# Tuning a minibinder against ribosomal protein L23

The binder covers a surface of the 60S ribosomal protein L23 from Perkinsus olseni that is built from strands and their neighboring loops. Hydrophobic side chains share this surface with glutamines, arginines and lysines.

Target sequence: MGLWQQSVVKCADNCGIFKAVIIGMPKWHHSRGRVGYAFRMAVRDKSREYRGEKLPRGIIVRTKQPIKRKDGSTIKFDENAFIAISNNKPLGNKVKGPVTYECGHSVRNMARWIF

Starting sequence of the 83-residue binder: SEDLEEYAYQIVITILRLIKNGDLEDVEDEDWREYFRDFDKDELIILLRILERVYKNGEDYSSEVKYEIKRLINILREVIENQ

At the outset, the binder's first helix lays Y7, T14, R17 and L18 across a region that includes target Q5, Q6, V21, I23 and M25. Its second helix brings W32 and Y35 against target L55, and D38 against target R40 and R57.

All structures and binding outcomes here are computed predictions rather than measurements. Each design makes one change to the parent sequence, meaning the best binder sequence so far.

## Design 1: I13V

Binding to the target under I13V is predicted to be preserved. In the binder's first helix, isoleucine only grazes target Q6, and valine does the same. The deleted methyl group apparently contributes little, and the parent sequence keeps I13.

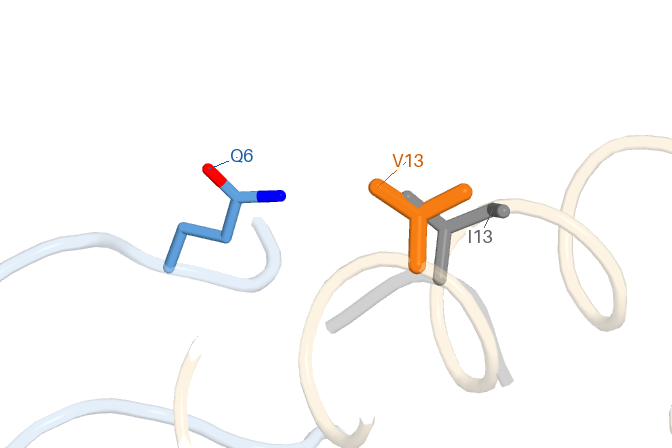
I13V beside target Q6, with the old side chain in gray, the new one in orange and the target in blue. The close-ups each come from a single predicted structure, whose polar contacts are dashed; the discussion ignores those that don't recur across predictions.

## Design 2: F39L

The F39L variant should, by prediction, bind the target as well as the parent sequence. Position 39 lies in the loop after the binder's second helix, where neither phenylalanine nor leucine makes lasting contact with the target. The change is not retained.

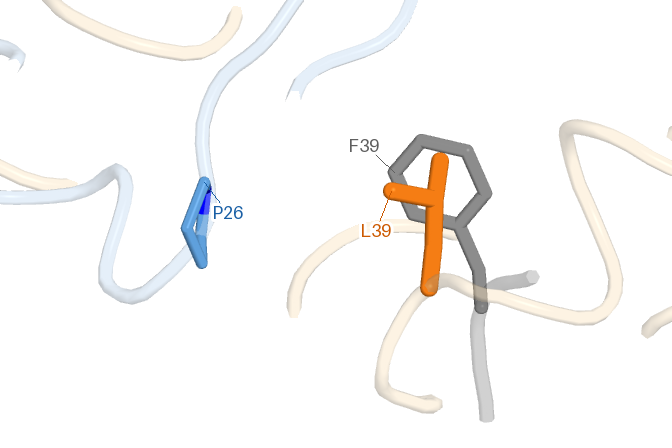
F39L shown with target P26.

## Design 3: F39H

Given F39H, the variant is expected to equal the parent sequence in binding the target. Unlike phenylalanine, the smaller, more polar histidine ring settles against target P26, and binder Y7 also reaches that proline. These added contacts bring no evident benefit, so F39 stays.

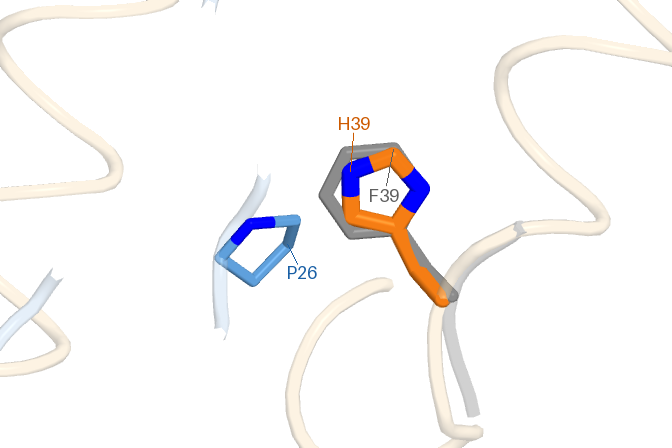
F39H shown with target P26.

## Design 4: F39Y

The F39Y variant probably binds more strongly, according to the calculation. Tyrosine rests against target P26, which phenylalanine does not steadily touch, and binder D38 gains packing against target R40.

Aromatic rings often stack well on proline, but histidine also reaches P26 without a gain. The advantage may therefore lie in tyrosine's particular fit or in its effect on the neighboring aspartate. F39Y joins the parent sequence.

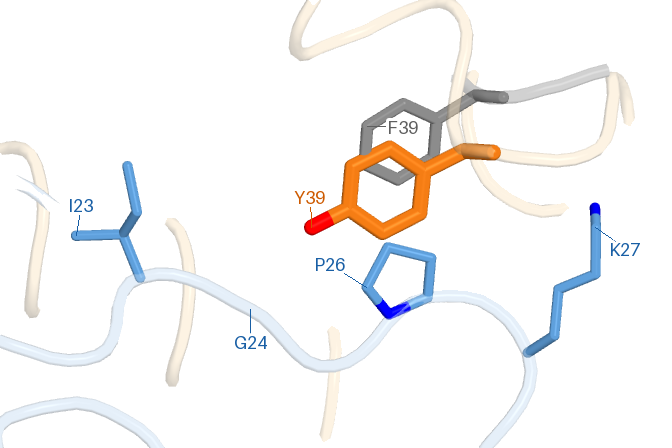
F39Y among target I23, G24, P26 and K27.

## Design 5: D38N

Under D38N, predicted binding is severely impaired. In the parent sequence, this second-helix aspartate lies against target P26 and R40, forms a salt bridge with R40, and hydrogen bonds through its backbone to target K27. Asparagine instead makes a backbone hydrogen bond to R40 and touches target R57, while binder Y7 loses target W4.

The two side chains are nearly the same size, so the missing negative charge is the likely cause. D38 is kept.

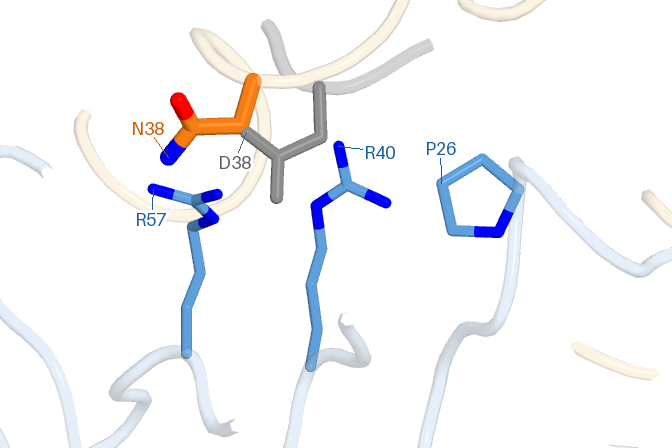
D38N with target P26, R40 and R57.

## Design 6: Q10Y

As modelled, the Q10Y variant should bind as tightly as the parent sequence. Glutamine in the first helix only brushes target Q5, whereas tyrosine lies against target L3 and W4 and hydrogen bonds to the L3 backbone. The richer contacts do not explain the unchanged outcome, and the change is set aside.

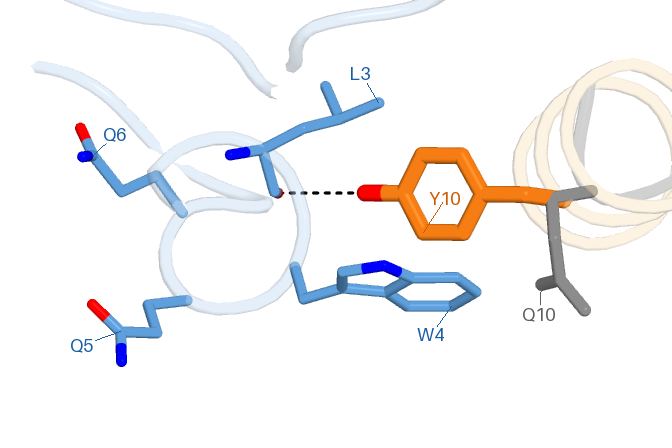
Q10Y alongside target L3, W4, Q5 and Q6.

## Design 7: Y35F

Given Y35F, the variant is expected to match the parent sequence in binding. Removing the hydroxyl from this second-helix residue removes a hydrogen bond to the backbone of target I23, but the ring still sits among target I23, R40 and L55. Binder T14 and L18 gain contact with I23, while Y7 and I11 lose target W4 and Q5, respectively.

The ring's packing thus seems to matter more than the hydrogen bond. The parent sequence retains Y35.

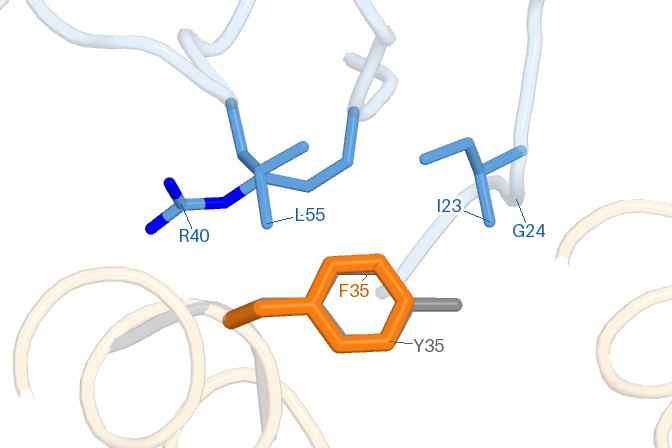
Y35F among target I23, G24, R40 and L55.

## Design 8: T14N

The T14N variant probably binds much less strongly, judging by the prediction. Threonine in the first helix nestles against target Q5 and Q6. Asparagine trades these contacts for hydrogen bonds to the backbone of target I22 and I23. Binder I15 and D26 gain contacts, but Y7 and I11 both lose target Q5, and the backbone of binder E34 loses its bond to target R40.

The longer, more polar side chain may unseat the helix from the glutamines at a cost that its new bonds cannot repay. T14 stays.

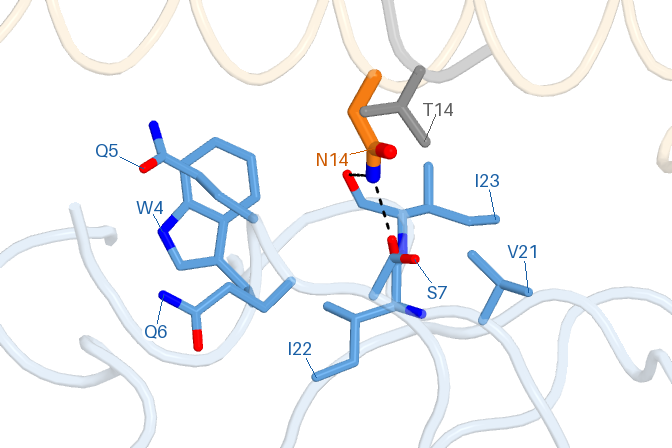
T14N with target W4 to S7 and V21 to I23.

## Design 9: D38S

Computed binding under D38S is greatly impaired. Serine hydrogen bonds to target R40 through both side chain and backbone, but lacks aspartate's salt bridge and its contacts with target P26 and K27. Binder Y39 gains contact with R40, while L4 and Y7 lose target H29. A neutral hydrogen bond appears to be a poor substitute for the charge pair, and the change is discarded.

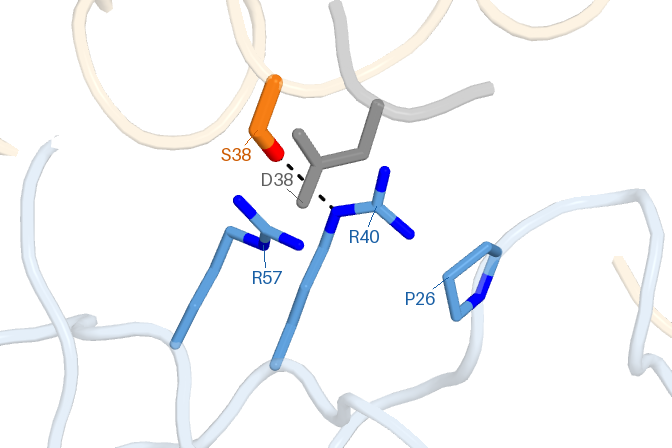
D38S with target P26, R40 and R57.

## Design 10: D38L

The D38L variant should, in the model, bind far less tightly than the parent sequence. Leucine lies against target R40 and R57, and its backbone hydrogen bonds to R40, but it cannot replace the salt bridge. Nearby, binder D31 loses target K54 and E34 loses its backbone bond to R40. Covering the arginines without balancing their charge seems to suit this site poorly, so aspartate remains.

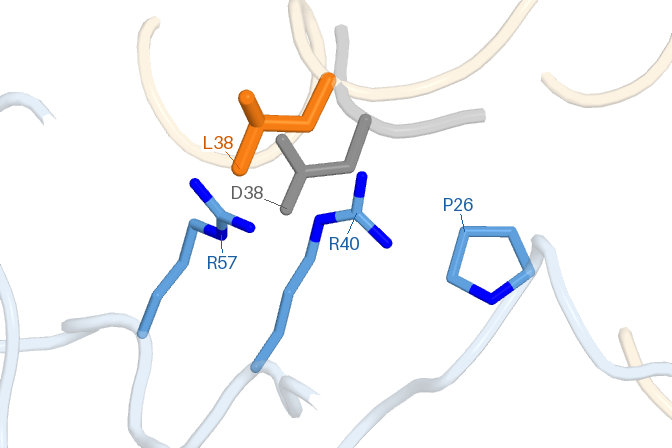
D38L with target P26, R40 and R57.

## Design 11: Y39W

Given Y39W, the variant is expected to fall short of the parent sequence in binding. Tryptophan touches target P26 as tyrosine does, and binder Y7 and T14 gain contacts. However, binder Y35 loses both its hydrogen bond to target I23 and its packing against target L55. The larger ring in the loop may disturb the seating of the adjoining helix. Y39 is kept.

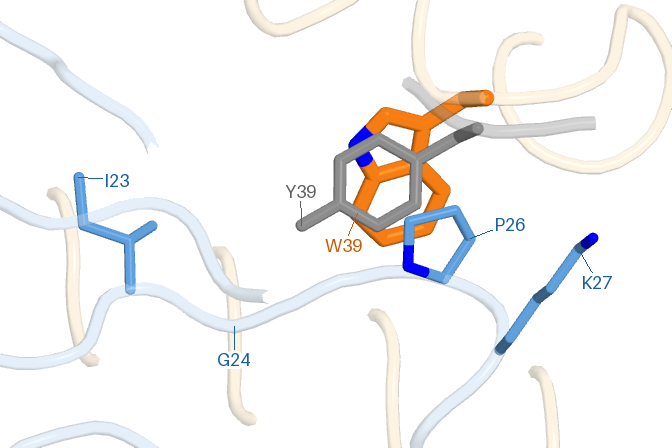
Y39W among target I23, G24, P26 and K27.

## Design 12: Y35W

The prediction for Y35W is that it probably binds far less strongly. Tryptophan keeps tyrosine's packing against target I23 and R40, but loses target L55 and the bond to the I23 backbone. Elsewhere, binder T14, L18 and Y39 gain contacts, while Y7, I11 and E34 lose some.

Phenylalanine gives up the same hydrogen bond without penalty, so excess bulk and the loss of L55 are the likelier causes. The parent sequence keeps Y35.

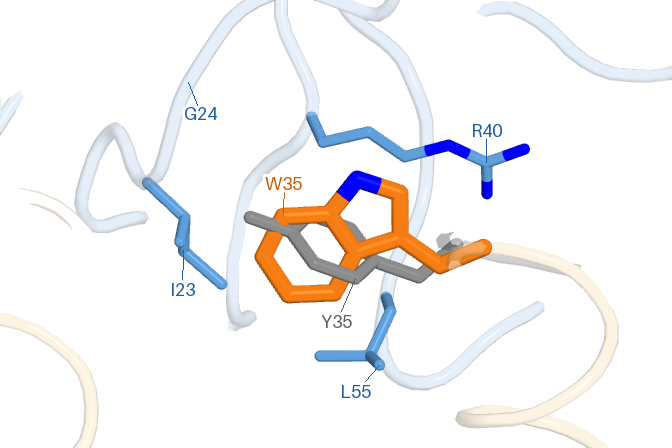
Y35W among target I23, G24, R40 and L55.

## Design 13: D38G

Binding under D38G is predicted to be sharply impaired. Glycine gives up the salt bridge to target R40 and holds no stable target contact. Binder Y35 also loses its hydrogen bond to target I23, although D3 and I15 gain contacts.

Glycine can loosen a helix, but the simplest explanation is the one it shares with asparagine, serine and leucine: none carries a negative charge. D38 again stays.

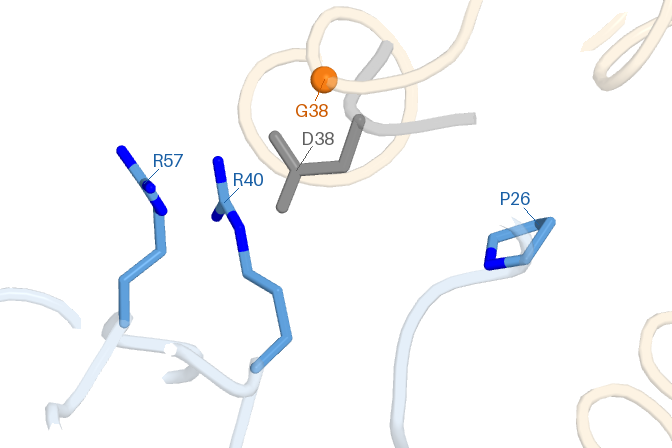
D38G with target P26, R40 and R57.

## Design 14: E34D

By prediction, the E34D variant should bind more tightly than the parent sequence. Glutamate in the second helix hydrogen bonds through its backbone to target R40 and sits near the like charge of target E53. Aspartate keeps both features and adds salt bridges to target R40 and R57.

With one methylene fewer, the side chain appears to place the same charge where the arginines can use it, even though E53 remains close. E34D is carried forward alongside F39Y.

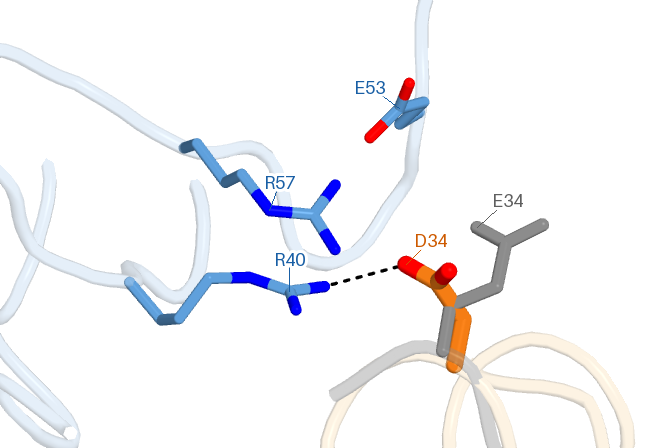
E34D with target R40, E53 and R57.

## Design 15: I11T

Given I11T, the variant is expected to equal the new parent sequence in binding. Isoleucine in the first helix contacts target Q5 and G24, whereas threonine hydrogen bonds to Q5. Binder T14 and L18 gain interactions, and Q10, Y35 and E43 lose some. The gains and losses may roughly cancel, and the change is not adopted.

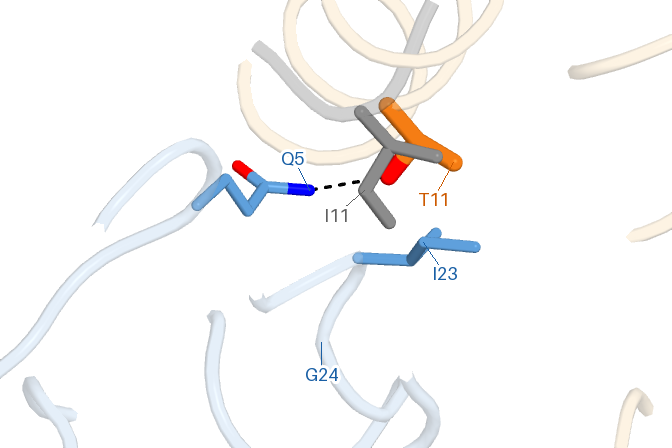
I11T with target Q5, I23 and G24.

## Design 16: Q10N

The Q10N variant probably binds as strongly as the parent sequence, on computed evidence. In this background, binder Q10 touches target W4 and Q5, and the shorter asparagine reaches only W4. Together with Q10Y, this suggests a tolerant position. Q10 is retained.

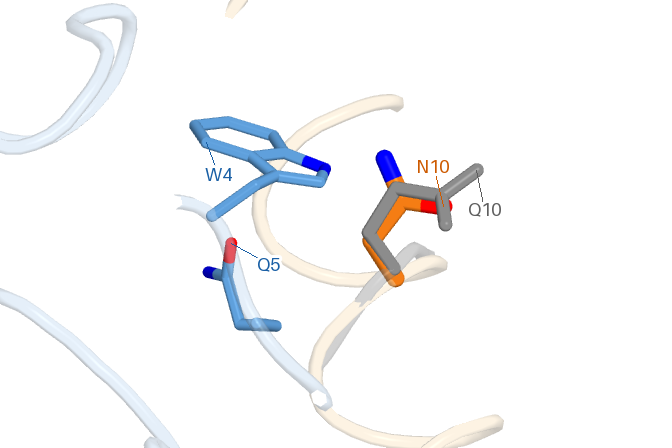
Q10N beside target W4 and Q5.

## The resulting binder

The best overall is design 14, which carries F39Y and E34D and is predicted to bind far better than the starting sequence, with a confidently modelled interface.

Final sequence: SEDLEEYAYQIVITILRLIKNGDLEDVEDEDWRDYFRDYDKDELIILLRILERVYKNGEDYSSEVKYEIKRLINILREVIENQ

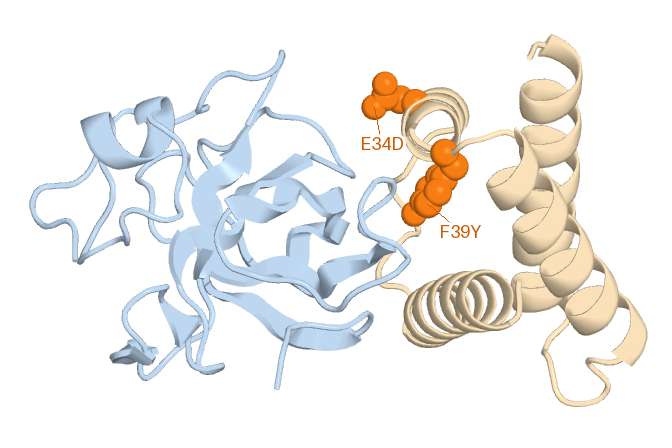
The whole final complex, with the target in pale blue, the binder in pale orange and the side chains changed by E34D and F39Y as orange spheres.

## What the target asks of a binder

The predictions favor negative charge placed precisely against target R40 and R57. Aspartate outperforms glutamate at binder position 34, and every neutral replacement tried at position 38 is very costly.

They also favor aromatic rings of moderate size. Tyrosine or phenylalanine at binder position 35 spans target I23, R40 and L55, and tyrosine is the best residue tried at position 39, against target P26. Tryptophan is best avoided at both.

Along the binder's first helix, the predictions strongly prefer threonine to asparagine at position 14, beside target Q5 and Q6, while positions 10, 11 and 13 tolerate the changes tried. Extra contacts alone are an unreliable guide, since the favored designs keep the charge pairs and the existing packing together.